The target was a DUF305 domain-containing protein from Falsirhodobacter sp. alg1, possibly a single domain of the full protein. The site was mostly helical and rich in charged side chains, and the binder was a nanobody.

Target sequence: MLIKKTTLAAVMTVLVASPVVAQSSMEHSGHMQGSMADHMDVMQTMMHSMDHLPSTGNADADFLLMMIPHHQSAIDMAKVELEQGEDPETREMAEKIISAQQDEITGMKAMLDRLGFEAPE

Starting nanobody: QVQLVESGGGLVQAGGSLRLSCAASGFTSDYYVVYWYRQAPGKEREWVAAISMRKGIKRYADSVKGRFTISRDNAKNTVYLQMNSLKPEDTAVYYCNVIDLSDPYSINKYWGQGTQVTVSA

Modelled complex:
Amino acid sequence: MLIKKTTLAAVMTVLVASPVVAQSSMEHSGHMQGSMADHMDVMQTMMHSMDHLPSTGNADADFLLMMIPHHQSAIDMAKVELEQGEDPETREMAEKIISAQQDEITGMKAMLDRLGFEAPE
Amino acid sequence: QVQLVESGGGLVQAGGSLRLSCAASGFTSDYYVVYWYRQAPGKEREWVAAISMRKGIKRYADSVKGRFTISRDNAKNTVYLQMNSLKPEDTAVYYCNVIDLSDPYSINKYWGQGTQVTVSA
Repeated sequence: MLIKKTTLAAVMTVLVASPVVAQSSMEHSGHMQGSMADHMDVMQTMMHSMDHLPSTGNADADFLLMMIPHHQSAIDMAKVELEQGEDPETREMAEKIISAQQDEITGMKAMLDRLGFEAPE
Repeated sequence: QVQLVESGGGLVQAGGSLRLSCAASGFTSDYYVVYWYRQAPGKEREWVAAISMRKGIKRYADSVKGRFTISRDNAKNTVYLQMNSLKPEDTAVYYCNVIDLSDPYSINKYWGQGTQVTVSA
């Protein structure tokens, strides 16, 4: 449970004003174009989700808490392919990734619940 | 409930034009992709074109580039396929297919009934 971190965006807005942080972000974004930039945005969202996960002291729970956002990012990258791809075989792979990893997320959330831990959103 | 209504098929001479429509209803947002497929007698179904409704990203199969144009009207949740310079090999049943990117279980779920396009020599 990411416990509704609705205020996180406000903190990041302040940090974006920093000259050093803004320069690094601009240089990175300036080299990414097309769908690759969209894939990198998905990866950044995943990393932010993982930064807020608790350390539980339980190896099974730690694995599940990390794997859920990992799977969600793969699903989100596959959506980029469905929007922009022109190769039918690659789009079929993206469809399979979405279906399989959504089912796995559902299962991993159920495992966290059984173990007594709250799943992230 | 999601519904797709296709229209615009018919008989046309080679070199002629047709405009297909796919009207979609029941979506709560514009976060979906519309695909056109076609299937000629005795052949496998093949992808023709796609458009993402939110971003307007257009994609075409090589066999139709420069002849077909896909477009959208988000206010009507309708996608159009303008088919110019039609050839006898364009003869097929044309299907629209929708994937709702907010619903991972929408893959292969929403298909129109198909509209026949016949191009005579």

Residues are numbered sequentially along each chain, not by an antibody scheme. The site covered the target's helical residues from Q72 to K109, the intervening loop at G85 and E86, and the outlying D38 and E121. Every structure and outcome here was predicted by computer, and none was measured. Each design made one swap in the parent sequence, the best found up to that point, and was compared with it.

## Design 1: Y31→K

The binder's Y31, in CDR1, only grazed the target's K79 and E83. The predicted effect of lysine here was strongly negative, and no reliable complex emerged. Such slight contacts do not explain so large a loss, though a positive charge near the target's K79 may have been unwelcome.

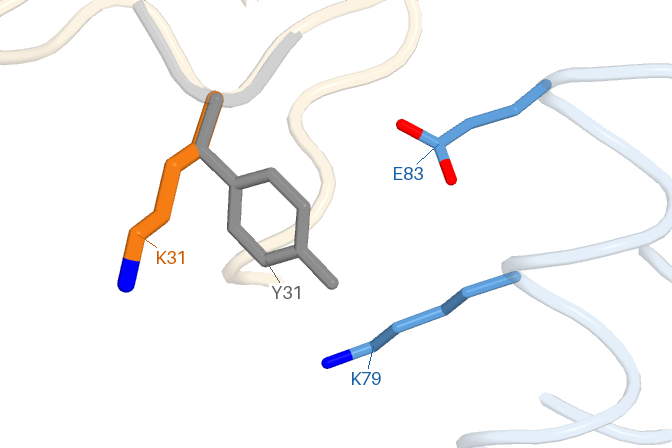
Y31→K beside the target's K79 and E83, with the old side chain gray, the new one orange and target residues blue. Dashes in these pictures mark polar contacts in a single prediction; the text goes by what most predictions agree on, which may be fewer bonds.

## Design 2: Y35→R

In CDR1, the binder's Y35 hydrogen-bonded to the backbone of the target's L82 and lay against its R91. Arginine was heavily disfavored by the calculation, which could not place the binder with confidence. The swap probably traded a well-fitted ring for a charge repelled by R91.

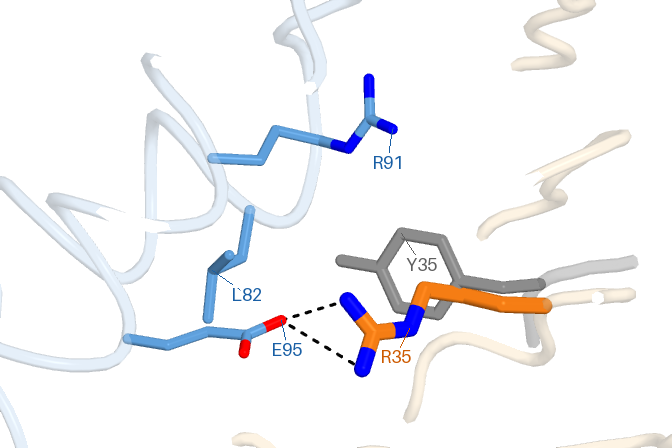
Y35→R with the target's L82, R91 and E95.

## Design 3: K55→R

The binder's K55, in CDR2, formed salt bridges with the target's D38 and E83. Arginine was favored by the calculation, and this design became the parent sequence. R55 paired with D38, though not with E83 in this model. The gain therefore did not come from extra salt bridges. Perhaps arginine's broad, flat guanidinium group met the D38 carboxylate with better geometry.

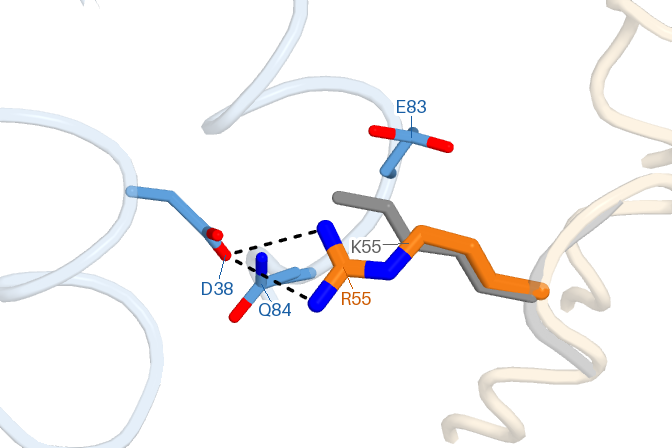
K55→R with the target's D38, E83 and Q84.

## Design 4: S52→T

Also in CDR2, the binder's S52 sat against the target's E83. Threonine adds just a methyl group, yet its predicted effect was sharply negative. No dependable pose was found, which suggested that there was little room for a branch so close to the backbone.

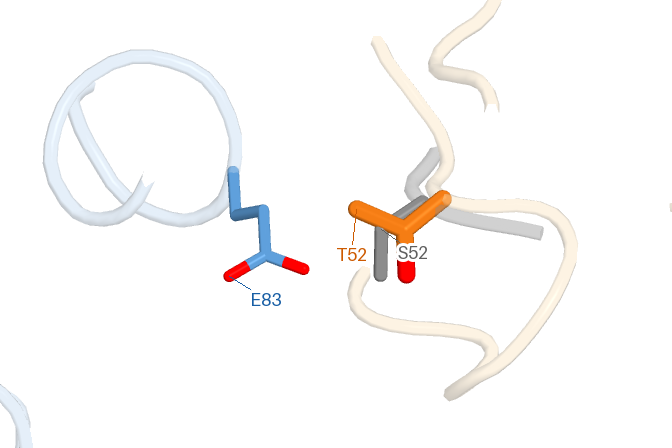
S52→T next to the target's E83.

## Design 5: R59→Y

The binder's R59, at the end of CDR2, hydrogen-bonded to the backbone of the target's Q84 and rested against Q84 and E86. The calculation strongly disfavored tyrosine and gave no convincing complex. A rigid, neutral ring probably could neither reproduce that hydrogen bond nor complement the acidic loop.

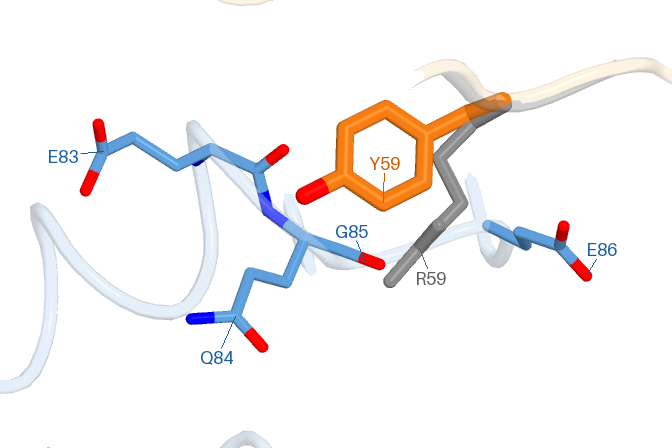
R59→Y with the target's E83, Q84, G85 and E86.

## Design 6: L101→W

In CDR3, the binder's L101 made a backbone hydrogen bond to the target's K79 and nestled against K79, L82 and E83. With tryptophan, the predicted effect was large and negative. The binder's position became uncertain, most likely because the indole was too bulky for the space along this helix.

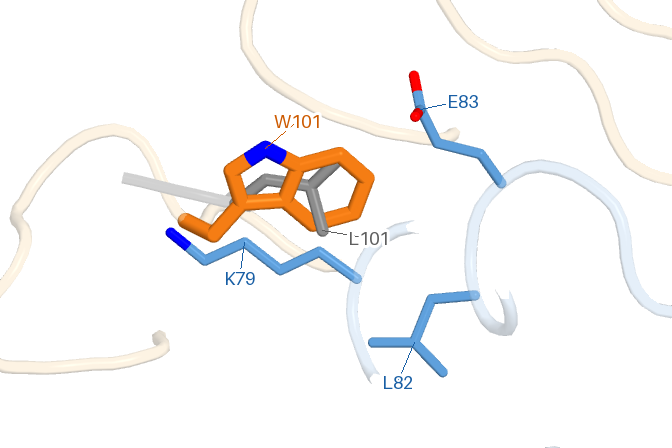
L101→W with the target's K79, L82 and E83.

## Design 7: R59→L

This swap put leucine in place of the binder's R59, which lay along the target's Q84 and E86 and bonded to the Q84 backbone. It was strongly disfavored by the calculation, leaving no trustworthy pose. Like tyrosine, leucine lacks arginine's charge and flexible reach, so hydrophobic contact alone seemed a poor substitute.

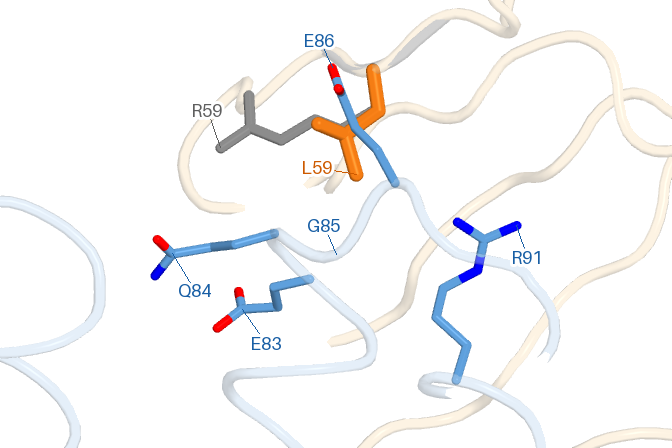
R59→L with the target's Q84, G85, E86 and R91.

## Design 8: P104→F

The binder's P104, in CDR3, touched the target's Q102. The predicted effect of phenylalanine was about neutral, and the parent sequence was kept.

F104 lay against the target's Q72 and hydrogen-bonded to it through the backbone. The binder's D103 gained a backbone bond to the target's K79, and its Y105 bonded to the target's K109 and E121 backbone instead of the target's D103. Meanwhile the binder's K65 lost its salt bridge to the target's E86, and its L101 left the target's E83. Gains and losses apparently cancelled.

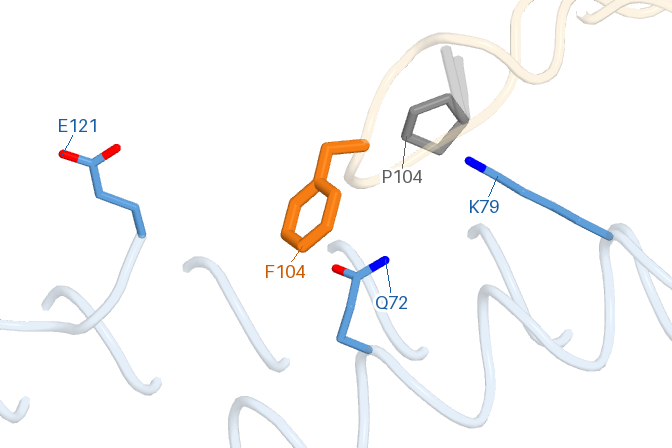
P104→F with the target's Q72, K79 and E121.

## Design 9: S52→K

Lysine replaced the binder's S52, the small residue against the target's E83. The calculation disfavored it by a wide margin and settled on no credible pose. Lysine could in principle pair with glutamate, but a complementary charge is of little use if the side chain does not fit, as seemed likely here.

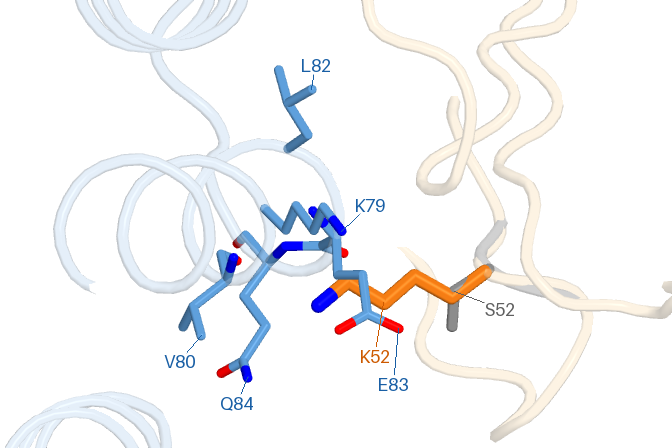
S52→K with the target's K79, V80, L82, E83 and Q84.

## Design 10: S52→Q

Glutamine offered a neutral, polar alternative to the binder's S52 beside the target's E83. Its predicted effect was severely negative, with no reliable placement of the binder. Threonine, lysine and glutamine differ in shape and charge, but all are larger than serine, so crowding was the simplest shared explanation.

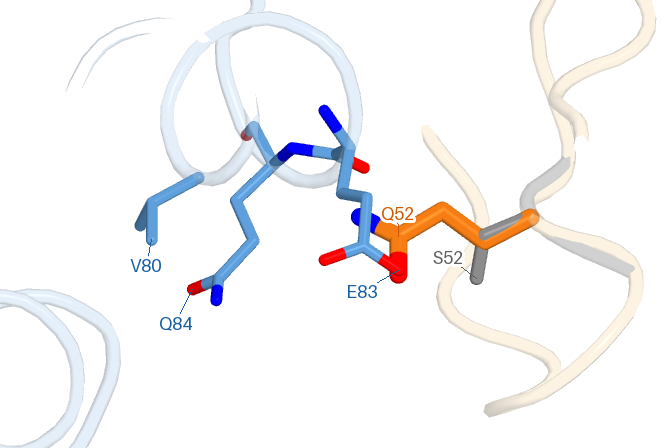
S52→Q with the target's V80, E83 and Q84.

## Design 11: P104→K

Lysine took the place of the binder's P104, the CDR3 proline touching the target's Q102. The predicted effect was positive, and the swap joined R55 in the parent sequence.

The pose shifted. K104 lay against the target's Q72, bonded to it through the backbone, and formed a salt bridge with the target's E121. The binder's I57 gained contact with the target's E83, its D103 with K79, and its Y105 with Q72. The binder's L101 left the target's E83, and its Y105 lost the bond to the target's D103. Phenylalanine had also reached Q72 without a net gain, so lysine's charge plausibly made the difference, although the shift made this hard to isolate.

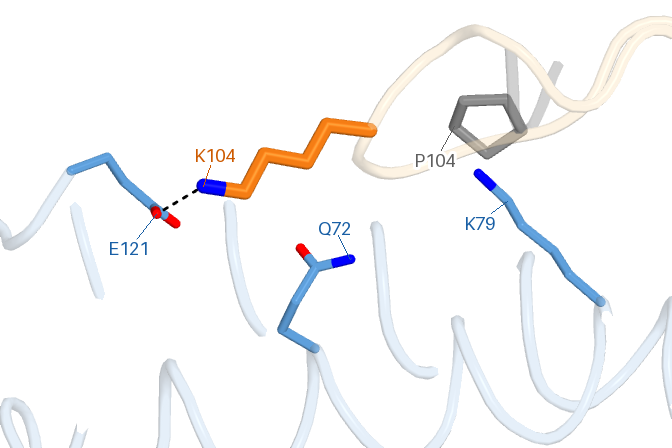
P104→K with the target's Q72, K79 and E121.

## Design 12: L101→Y

The binder's L101 now rested on the target's K79 and L82, keeping its backbone bond to K79. Tyrosine was disfavored by the calculation. Y101 held on to K79 and added a hydrogen bond to the target's E83, while the binder's K104 gained a backbone bond to K79. However, the contact with L82 disappeared. The new polar bonds apparently did not repay that lost hydrophobic packing.

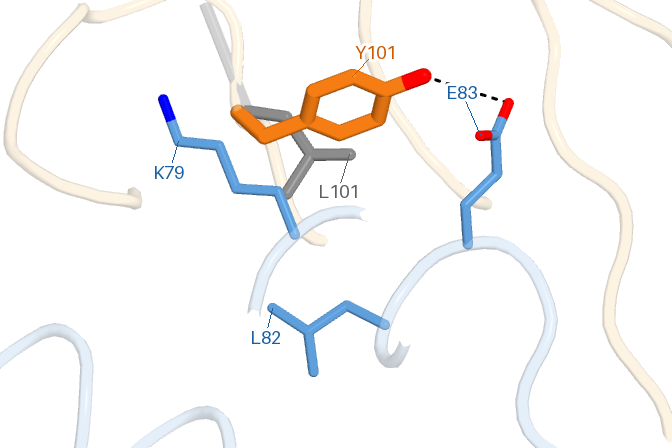
L101→Y with the target's K79, L82 and E83.

## Design 13: Y35→R

This swap returned in the parent sequence carrying R55 and K104, where the binder's Y35 still bonded to the target's L82 backbone and leaned on R91. The predicted effect was again strongly negative, and the pose unresolved. The shifted interface seemed no more tolerant of losing the ring or of putting a positive charge beside R91.

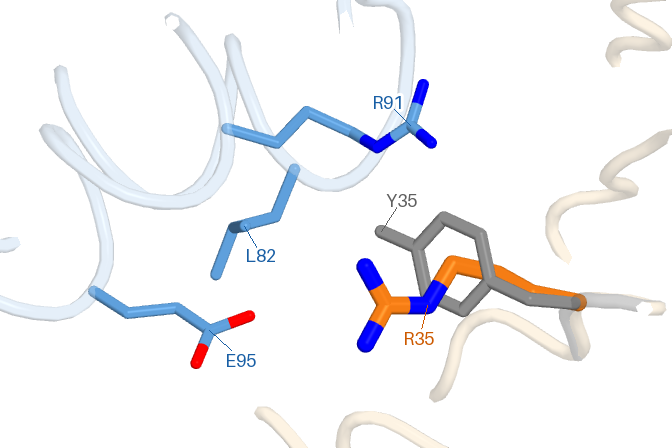
Y35→R with the target's L82, R91 and E95.

## Design 14: S106→G

The binder's S106, in CDR3, made only glancing contact with the target's K79, I98 and Q102. The calculation favored glycine, and the swap was carried forward. G106 formed a backbone hydrogen bond to the target's K79, as did the binder's K104. Glycine has no side chain and allows unusual backbone angles, which probably let the loop settle around K79.

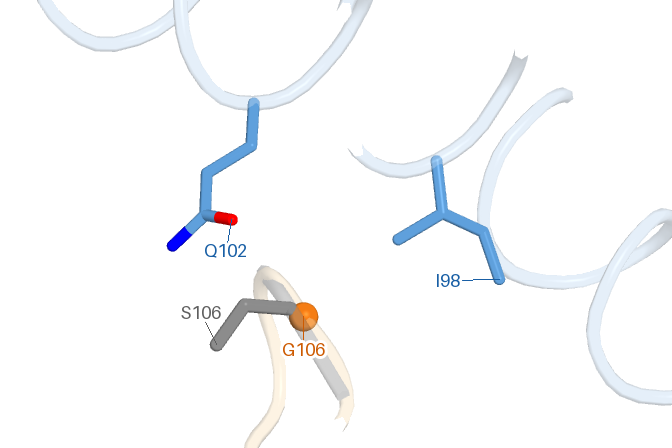
S106→G with the target's I98 and Q102.

## Design 15: L101→M

Methionine replaced the binder's L101, which lay on the target's K79 and L82 and bonded to K79 through its backbone. The predicted effect was essentially nil, so leucine stayed. M101 reproduced all those contacts, as might be expected of a flexible, nonpolar side chain of similar size.

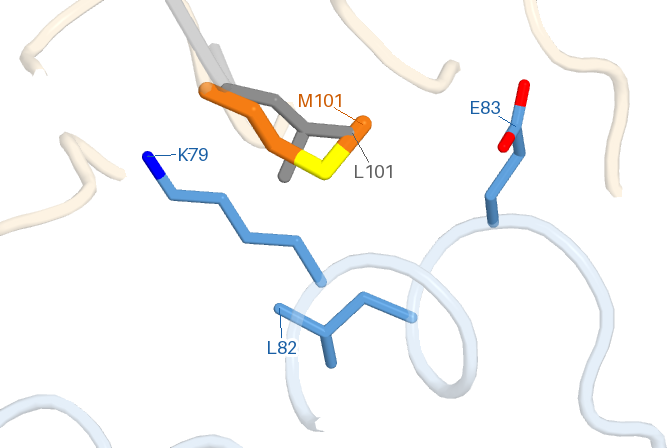
L101→M with the target's K79, L82 and E83.

## Design 16: L101→R

Next, arginine replaced the binder's L101 against the target's K79 and L82. The swap was heavily disfavored by the calculation, and no well-defined complex remained. It would have set a positive charge next to K79 and a polar group against L82. Taken together, the swaps here pointed to a need for a medium-sized, nonpolar, nonaromatic residue.

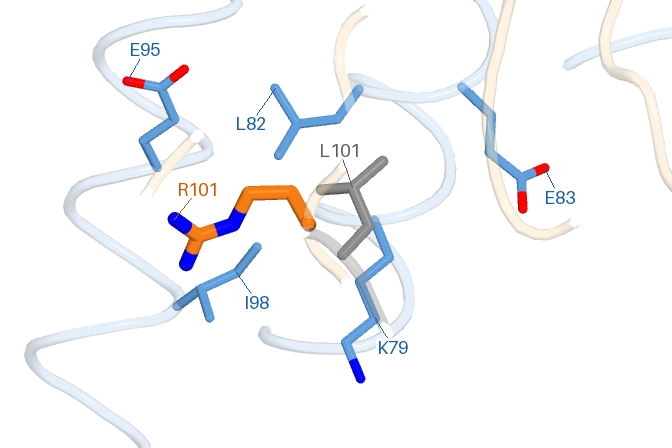
L101→R with the target's K79, L82, E83, E95 and I98.

## Design 17: R55→F

In the current parent sequence, the binder's R55 formed salt bridges with the target's D38 and E83. For phenylalanine, the predicted effect was negative, and arginine was retained. F55 rested against E83, and the binder's S52 gained a hydrogen bond to that glutamate, but the salt bridges were gone. This acidic patch seemed to need a positive partner more than a ring.

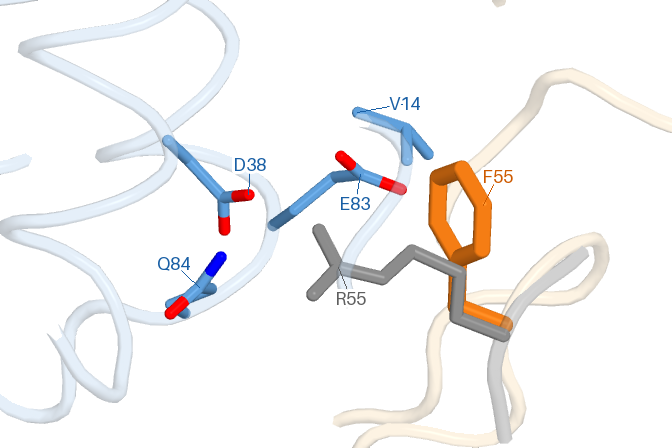
R55→F with the target's V14, D38, E83 and Q84.

## The resulting nanobody

The best design overall was design 14, carrying K55→R, P104→K and S106→G. The calculation favored it far above the starting nanobody, though confidence in its interface was only moderate.

Final sequence: QVQLVESGGGLVQAGGSLRLSCAASGFTSDYYVVYWYRQAPGKEREWVAAISMRRGIKRYADSVKGRFTISRDNAKNTVYLQMNSLKPEDTAVYYCNVIDLSDKYGINKYWGQGTQVTVSA

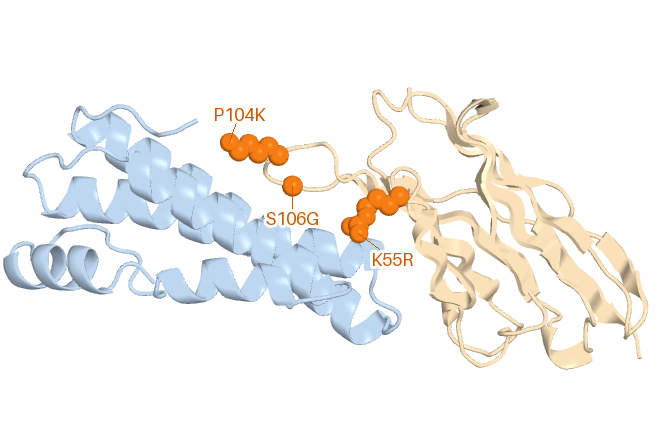
The whole final complex, with the target pale blue, the binder pale orange and the side chains that differ from the start as orange spheres.

## What the target wanted

The predictions favored positive charge facing the target's acidic residues. At binder position 55, by D38 and E83, arginine was preferred to lysine or phenylalanine. At 59, along Q84 and E86, neither tyrosine nor leucine could replace arginine. At 104 they favored lysine near E121, although that contact ended as a hydrogen bond to the E121 backbone rather than a salt bridge.

Around the target's K79 and L82, they favored close fit: leucine or methionine at binder position 101, glycine at 106, and a CDR3 backbone able to hydrogen-bond to K79. They also favored keeping the binder's Y35 against the target's L82 and R91, its small S52 against E83, and its Y31 at the edge. The binder's W47, on the target's E86, P88 and R91, and its I107, on L82, E95 and I98, added packing but were never varied.

The calculation disfavored enlarging binder position 52, placing tryptophan or tyrosine at 101, and removing the charge at 55 or 59. It also disfavored the positive residues tried at 31, 35 and 101, each of which lay near the target's own K79 or R91.